The target is a universal stress protein from Desulfarculaceae.

Target sequence: MAQIKNILYPVDFTEHHAKVLPMVKEMVQKLGASLHTLHVVEDLGHYANFFVPHPSLDKMESDLKSGAQRKMEEFVAKHFADFPGVTAEVVNGDPASEVIKYAQEKNIDLIITATHGRKGLEHAIFGSVAENVVRNSPVPVLTINPYKLK

Starting minibinder sequence: EEEEEFARVIIQIIKRLKKFIKKGHATFKKLEPLVKEIIEKMKDPLEEIILKIIVYILKKIFDEKDPEKRKEIIKQFIKFIRKILRILRQLFN

Here is the predicted structure of the unmutated complex.
């Protein structure tokens, strides 16, 4: 029977994490697993390279990543004070691709993701990121709809 | 609060660009001076860089004489701006 040792919870810093995180933390604790959290800053490169000299674009992307790193530090302090072993990282790229890549490189056994990603359209389509992760993940994916929780 | 004002400026730019696409000319002459005035009031280096890049791309759109190539540049610019707004909402929400 496969043992779940490493769990990945991708974050986008929205308010719904407060609804989902208690369940995620309980599962991590009951399984005796290590928790990873990851934020992906979308890559601007392929749309902007024709329009903008690369030094200005590089500076903008670097500054956005620095801002995301600070936001992750705030997020960890706010939500994982009781979970000091969490691994938190920020990367640039395509959100679904970077989540899948992280899962492979860090030997993630389970991805837990929230389905809400686009302004509370809970009856429309899954967020394209969550759908892509579910379709292409090399490991089990648990989806939680924060708006169907009590 | 300064982040909320910046998002409003970018949304305003998108709205005016959509009007330019619908009407096909001239709206940029009103938009460029407004954006430049806002840049002079910005104190955050990241916001200033983003706005300067936006102004640069707007000039390329209005300087492009080929209507088909101009349409393509506008499409890519709108996608670029939407990504920036999404990132900023994540960082400052």
């Amino acid at each position: 029977m496969a043992q779940i040792k490493n769990i990945l919870y991708p974050v986008d810093f929205t308010e719904h994490h407060a609804k989902v995180l208690p369940m995620v933390k309980e599962m991590v604790q009951k399984l005796g697993a290590s928790l990873h959290t990851l934020h992906v800053v979308e890559d601007l490169g392929h749309y902007a390279n024709f329009f903008v000299p690369h030094p200005s674009l590089d500076k903008m992307e670097s500054d956005l990543k620095s801002g995301a790193q600070r936001k992750m530090e705030e997020f960890v302090a706010k939500h994982f004070a009781d979970f000091p072993g969490v691994t938190a990282e920020v990367v640039n790229g395509d959100p679904a691709s970077e989540v899948i890549k992280y899962a492979q490189e860090k030997n993630i056994d389970l991805i837990i993701t929230a389905t809400h990603g686009r302004k509370g359209l809970e009856h429309a389509i899954f967020g394209s990121v969550a759908e892509n992760v579910v379709r292409n993940s090399p490991v089990p994916v648990l989806t939680i709809n924060p708006y169907k929780l009590k | 609060e300064e982040e909320e004002e910046f998002a409003r400026v970018i949304i305003q730019i998108i709205k005016r660009l959509k009007k330019f696409i619908k009407k096909g000319h001239a709206t940029f002459k009103k938009l460029e001076p407004l954006v430049k005035e806002i840049i002079e009031k910005m104190k955050d280096p990241l916001e200033e860089i983003i706005l300067k890049i936006i102004v640069y791309i707007l000039k390329k759109i209005f300087d492009e004489k080929d209507p088909e190539k101009r349409k393509e540049i506008i499409k890519q610019f709108i996608k670029f701006i939407r990504k920036i707004l999404r990132i900023l909402r994540q960082l400052f929400n």

Every structure and every change in binding described here is a computed prediction, not a measurement.

## Candidate 1

Problem: Would I87M/L88M/L91A hurt how this binder sticks to the target?

Solution: Yes, it's predicted to hurt. In the starting design, all three positions lie on the binder's fourth helix. I87 packs against target V41, E42 and L64, L88 grazes L64, and L91 covers L64, G67 and A68. The candidate cannot be placed reliably, so its contacts are unknown. Shrinking L91 may remove useful hydrophobic surface, but the methionines could also be responsible. The starting design remains the incumbent.

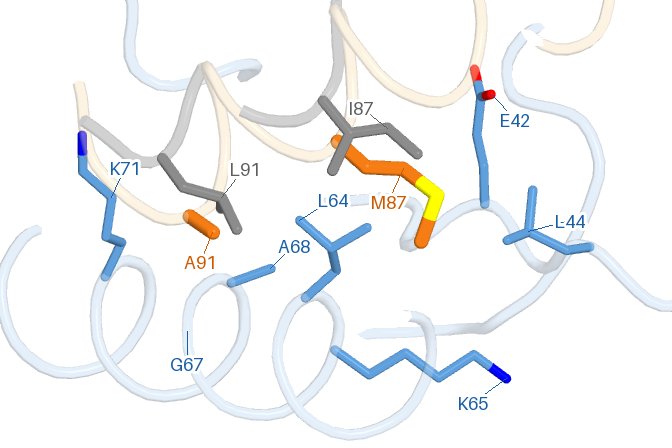
L91A and I87M near target E42, L64, G67 and A68, with old side chains in gray, new ones in orange and target residues in blue. Each close-up shows one of several predicted models, with close polar atoms joined by dashes; some don't hold up in repeat predictions, and the text doesn't count them.

## Candidate 2

Problem: What would you expect if F80M/L91I were applied to the binder?

Solution: Expect roughly unchanged binding. Binder F80, on the fourth helix, touches target L44, Y47, L57 and M60, while methionine keeps only Y47. I91 covers the same patch as leucine did. The contacts don't explain why the loss at position 80 costs so little. Neither substitution is kept.

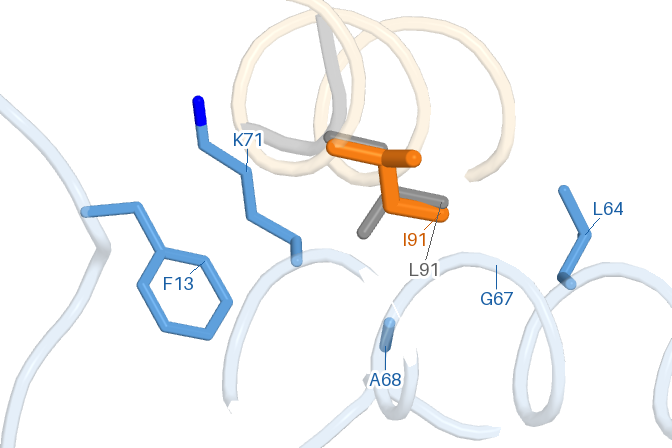
L91I beside target L64, G67 and A68.

## Candidate 3

Problem: How does I53H/I57A/L91F change binding?

Solution: It sharply erodes predicted binding. On the binder's third helix, I53 originally rests against target S56 and M60, and I57 against target F51 and V52. No trustworthy pose emerges for the candidate. A more polar histidine, a small alanine and a bulky ring at position 91 could each spoil a close hydrophobic fit. The incumbent stays.

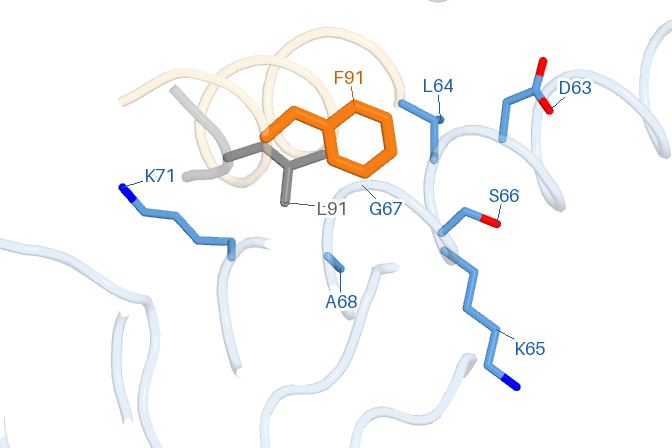
L91F laid onto the earlier design's pose, near target L64, G67 and A68.

## Candidate 4

Problem: Consider H25N/Q76M/L91I. Does it raise, lower or preserve binding?

Solution: It preserves it, by prediction. Binder position 25, on the second helix, has no lasting target contact with either side chain. On the fourth helix, M76 keeps glutamine's contact with target Y47 and adds F50, while I91 again matches leucine's contacts. The added packing brings no evident gain, and nothing is carried forward.

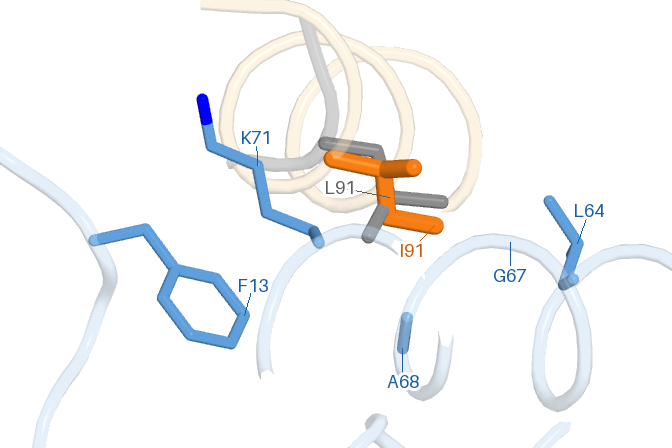
L91I with target L64, G67, A68 and K71.

## Candidate 5

Problem: Is I73M/L91I a neutral change as far as binding goes?

Solution: No, it's predicted to be beneficial. Binder position 73, on the fourth helix, meets target F51 before and after, and position 91 also keeps its partners, so the contacts alone don't explain the gain. L91I has appeared in two ties, which hints that flexible methionine fits the F51 ring better, though neither substitution is tested alone. Both enter the new incumbent.

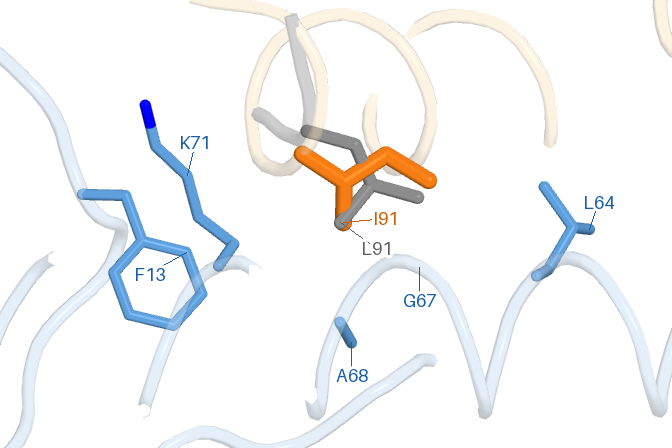
L91I facing target L64, G67 and A68.

## Candidate 6

Problem: Does I49M/K60Q/F77L compromise binding relative to the incumbent?

Solution: No, the model sees an improvement. On the binder's third helix, M49 keeps target K59 and M60 and also reaches S56. Binder K60 only brushes target F51, whereas Q60 packs against F51 and V52 and hydrogen-bonds to the V52 backbone. A neutral amide plausibly suits this greasy loop better than a charge does.

Binder position 77 stays marginal to F51, while F80 picks up target L57 and L88 settles against target L64. All three substitutions are kept and share the credit.

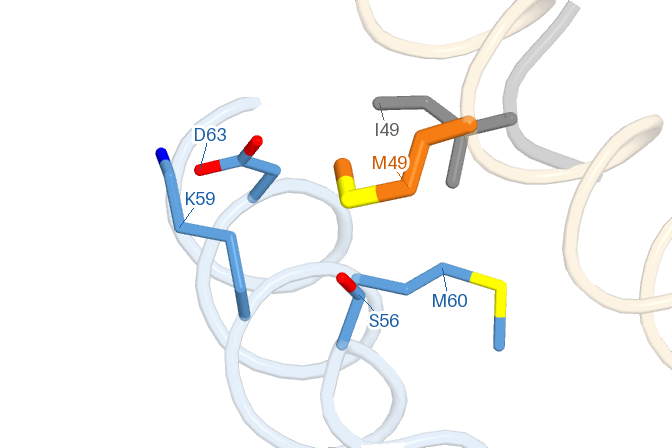
I49M alongside target S56, K59 and M60.

## Candidate 7

Problem: Would K52E/F80M/K83V weaken the binder's hold on the target?

Solution: No, likely no real effect. Binder position 52, on the third helix, just grazes target H54 with either charge. M80 again retains only target Y47. On the fourth helix, V83 gives up lysine's hydrogen bond to the target D43 backbone, keeps E42 and L44, and adds Y47. Binder R86 also gains packing against E42, so gains may offset losses. The incumbent stands.

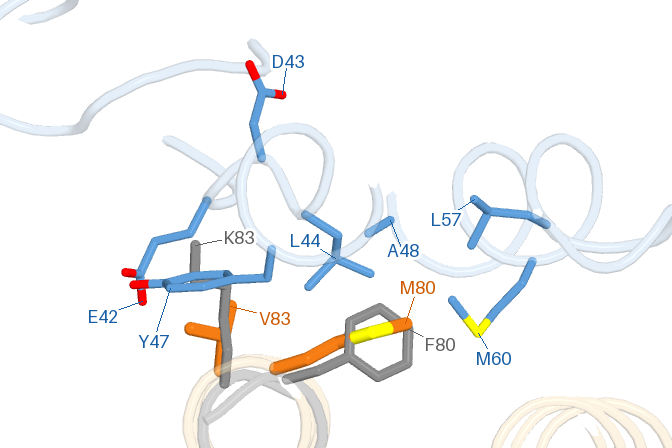
K83V and F80M among target E42, D43, L44, Y47, L57 and M60.

## Candidate 8

Problem: What should you expect from applying I10M/E72L/K79M?

Solution: Expect stronger binding, probably. Binder E72, on the fourth helix, hardly reaches target F50, but L72 packs against it. Trading a carboxylate for a hydrophobic side chain beside an aromatic ring is the most visible explanation. Positions 10 and 79, on the first and fourth helices, make no persistent target contact before or after, though they could help indirectly. All three join the incumbent.

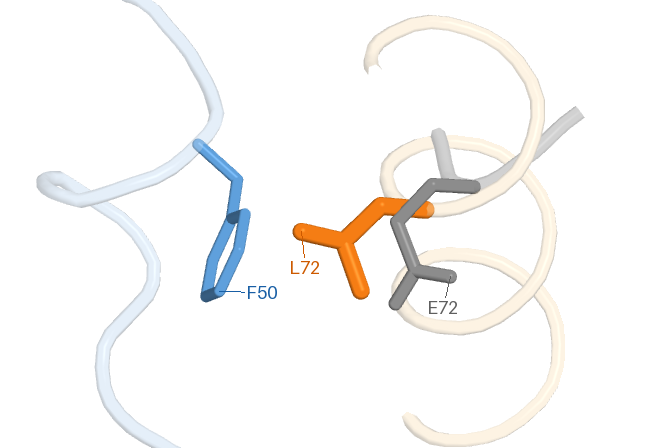
E72L next to target F50.

## Candidate 9

Problem: Consider K69R/Q76M. Does binding rise, fall or hold?

Solution: It is predicted to hold. On the binder's fourth helix, K69 has no stable partner, while R69 hydrogen-bonds to the backbone of target F50. M76 adds target Y47 to the F50 and F51 that glutamine already touches, but binder I57 loses Y47. That packing may simply be changing hands. Neither substitution is adopted.

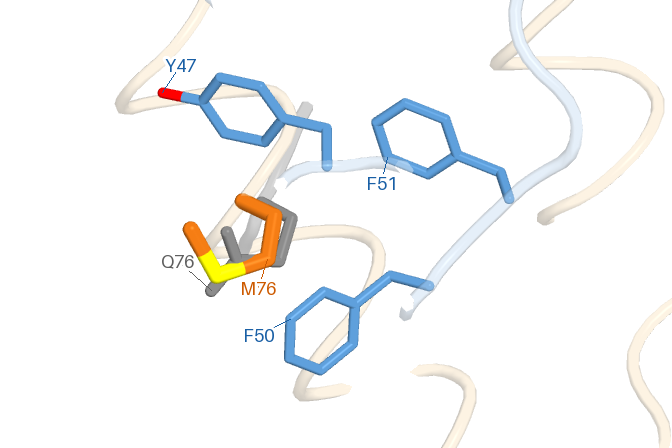
Q76M beside target Y47, F50 and F51.

## Candidate 10

Problem: Is L46F/Q60K/K83Y neutral for binding?

Solution: No, it's computed to be strongly detrimental. On the binder's third helix, F46 packs against target M60, D63 and L64, which leucine only skims. Y83 adds target Y47 and moves the backbone hydrogen bond from D43 to E42. However, binder K60 loses glutamine's packing and hydrogen bond, barely reaching target V52.

Binder Y56, I57 and I61 also lose target P53, Y47 and F51, respectively, despite some gains elsewhere. A loosened grip on the target loop may outweigh the new aromatic contacts. The incumbent stays.

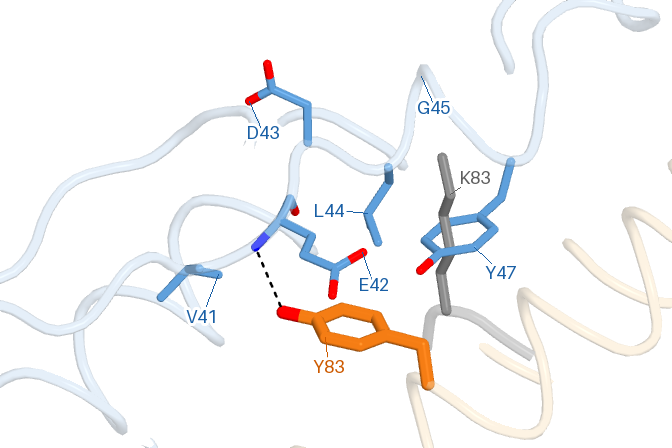
K83Y near target E42, D43, L44 and Y47.

## Candidate 11

Problem: Does Q76M/K83V compromise binding compared with the incumbent?

Solution: No, it's predicted to match it. Binder M76 touches target F50 and F51, just as glutamine does. V83 again trades the target D43 hydrogen bond for packing on Y47. Binder M79 gains target Y47 and F80 gains A48, while I57 loses Y47. This second tie with V83 suggests the hydrogen bond is replaceable. Neither substitution is kept.

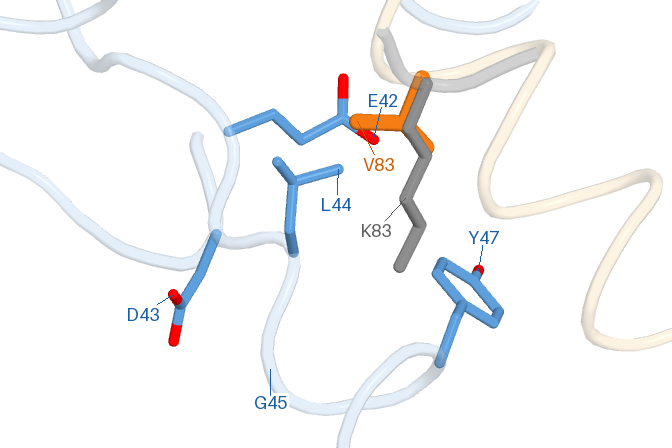
K83V with target E42, D43, L44 and Y47.

## Candidate 12

Problem: Would I50L/I57P/L88I hurt binding to the target?

Solution: Yes, it's predicted to hurt badly. Binder I50, on the third helix, packs against target M60, and L88 against target L64, but their replacements make only glancing contact. P57 keeps target F51 and loses Y47. Binder Q76, F80 and Q90 also lose target F51, M60 and H39, respectively, although I53 gains L57.

Proline lacks the backbone NH that a helix uses for hydrogen bonding, so it is a natural suspect, though not an isolated one. The incumbent is unchanged.

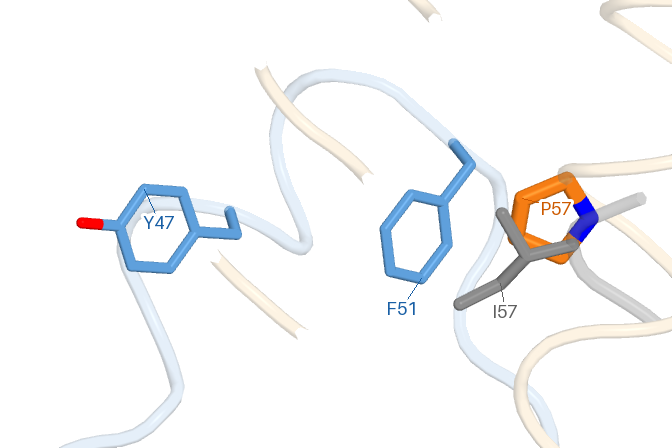
I57P beside target Y47 and F51.

## Candidate 13

Problem: What would you expect from M49E/Q60I/I91D?

Solution: Expect much weaker binding. Binder M49 lies across target S56, K59 and M60, while E49 only brushes K59 despite their opposite charges. I60 loses glutamine's packing and hydrogen bond, and D91 no longer holds target L64, G67 or A68. The whole binder shifts. Placing carboxylates on largely nonpolar surfaces is probably costly, and isoleucine's side chain cannot hydrogen-bond. None is carried forward.

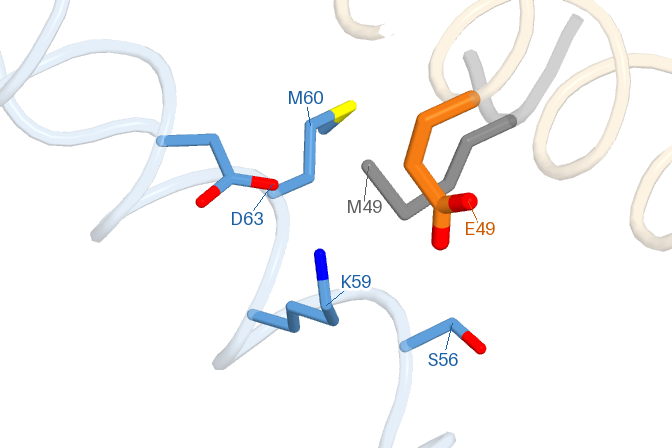
M49E near target S56, K59 and M60.

## Candidate 14

Problem: Briefly, how does K83R/R86K/N93M change binding?

Solution: It leaves predicted binding about as is. Binder R83 keeps target L44 and the D43 backbone bond, and forms a salt bridge with E42. Nearby, K86 preserves arginine's salt bridge to E42. At the binder's tail, N93 makes a backbone hydrogen bond to target K71, which M93 scarcely touches. Either positive side chain seems acceptable beside E42. The incumbent remains.

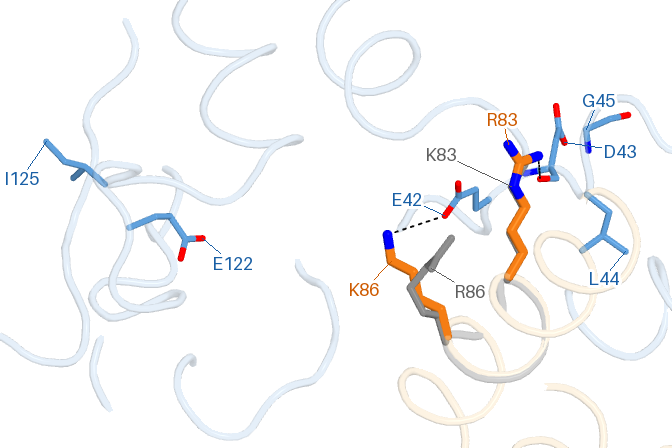
K83R and R86K around target E42, D43 and L44.

## Candidate 15

Problem: Consider I53Q/Q60M/K83R. Does it raise, lower or preserve binding?

Solution: It lowers predicted binding substantially. Binder Q53 keeps target H54 and M60 but loses S56. Methionine at binder position 60 retains target F51 but loses V52 and its hydrogen bond. R83 again adds the salt bridge to target E42.

Binder Y56, I57 and I61 lose the same contacts as in candidate 10, while K69 and M73 gain target F50. Since K83R appeared in a tie, the third-helix substitutions are the likelier cause. The incumbent stays.

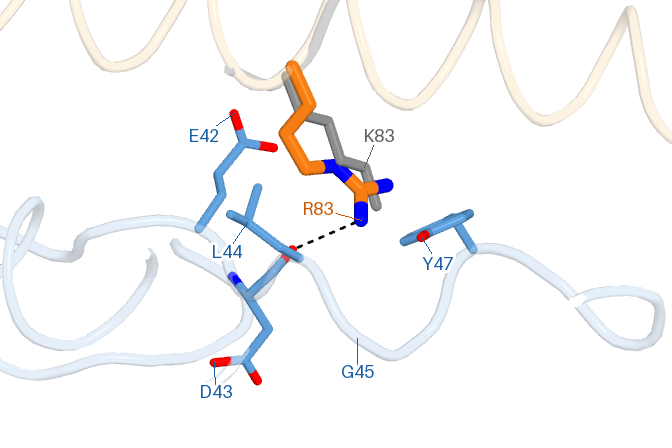
K83R next to target E42, D43 and L44.

## What this target wants

The best design is candidate 8, which carries I10M/I49M/K60Q/E72L/I73M/F77L/K79M/L91I. It has a confidently modelled interface and is predicted to bind far better than the start.

Final sequence: EEEEEFARVMIQIIKRLKKFIKKGHATFKKLEPLVKEIIEKMKDPLEEMILKIIVYILKQIFDEKDPEKRKLMIKQLIMFIRKILRILRQIFN

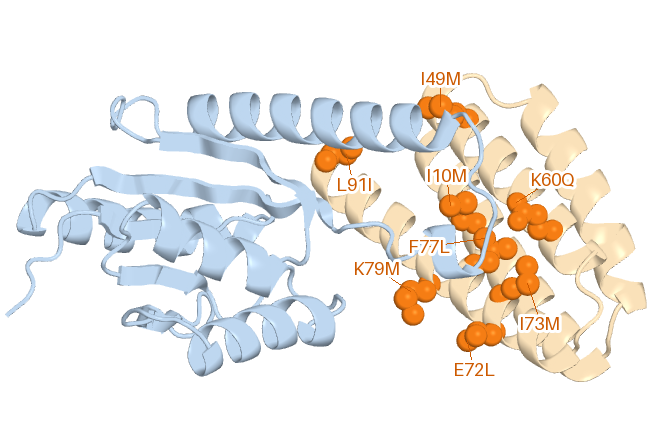
The final complex, with the target in pale blue, the binder in pale orange and side chains that differ from the start as orange spheres.

The predictions favor a mostly hydrophobic face built from the binder's third and fourth helices. Binder M49, I50, I53, F80 and I84 gather around target M60, while I87, L88 and I91 cover target L64. Binder I57, I61, L72 and M73 supply nonpolar side chains for the target's aromatic Y47, F50 and F51. Methionine appears tolerable at binder positions 76 and 80.

Among polar contacts, the predictions most favor glutamine at binder position 60, bonded to the target V52 backbone. Every candidate that replaces it fares far worse, although each carries other substitutions too. Binder position 86 suits arginine or lysine beside target E42, while 83 accepts lysine, arginine or valine.

The predictions argue against acidic side chains at binder positions 49 and 91, polar ones at 53, alanine or proline at 57, and much smaller or bulkier ones at 91. Each warning comes from combined substitutions, so the individual blame remains an inference.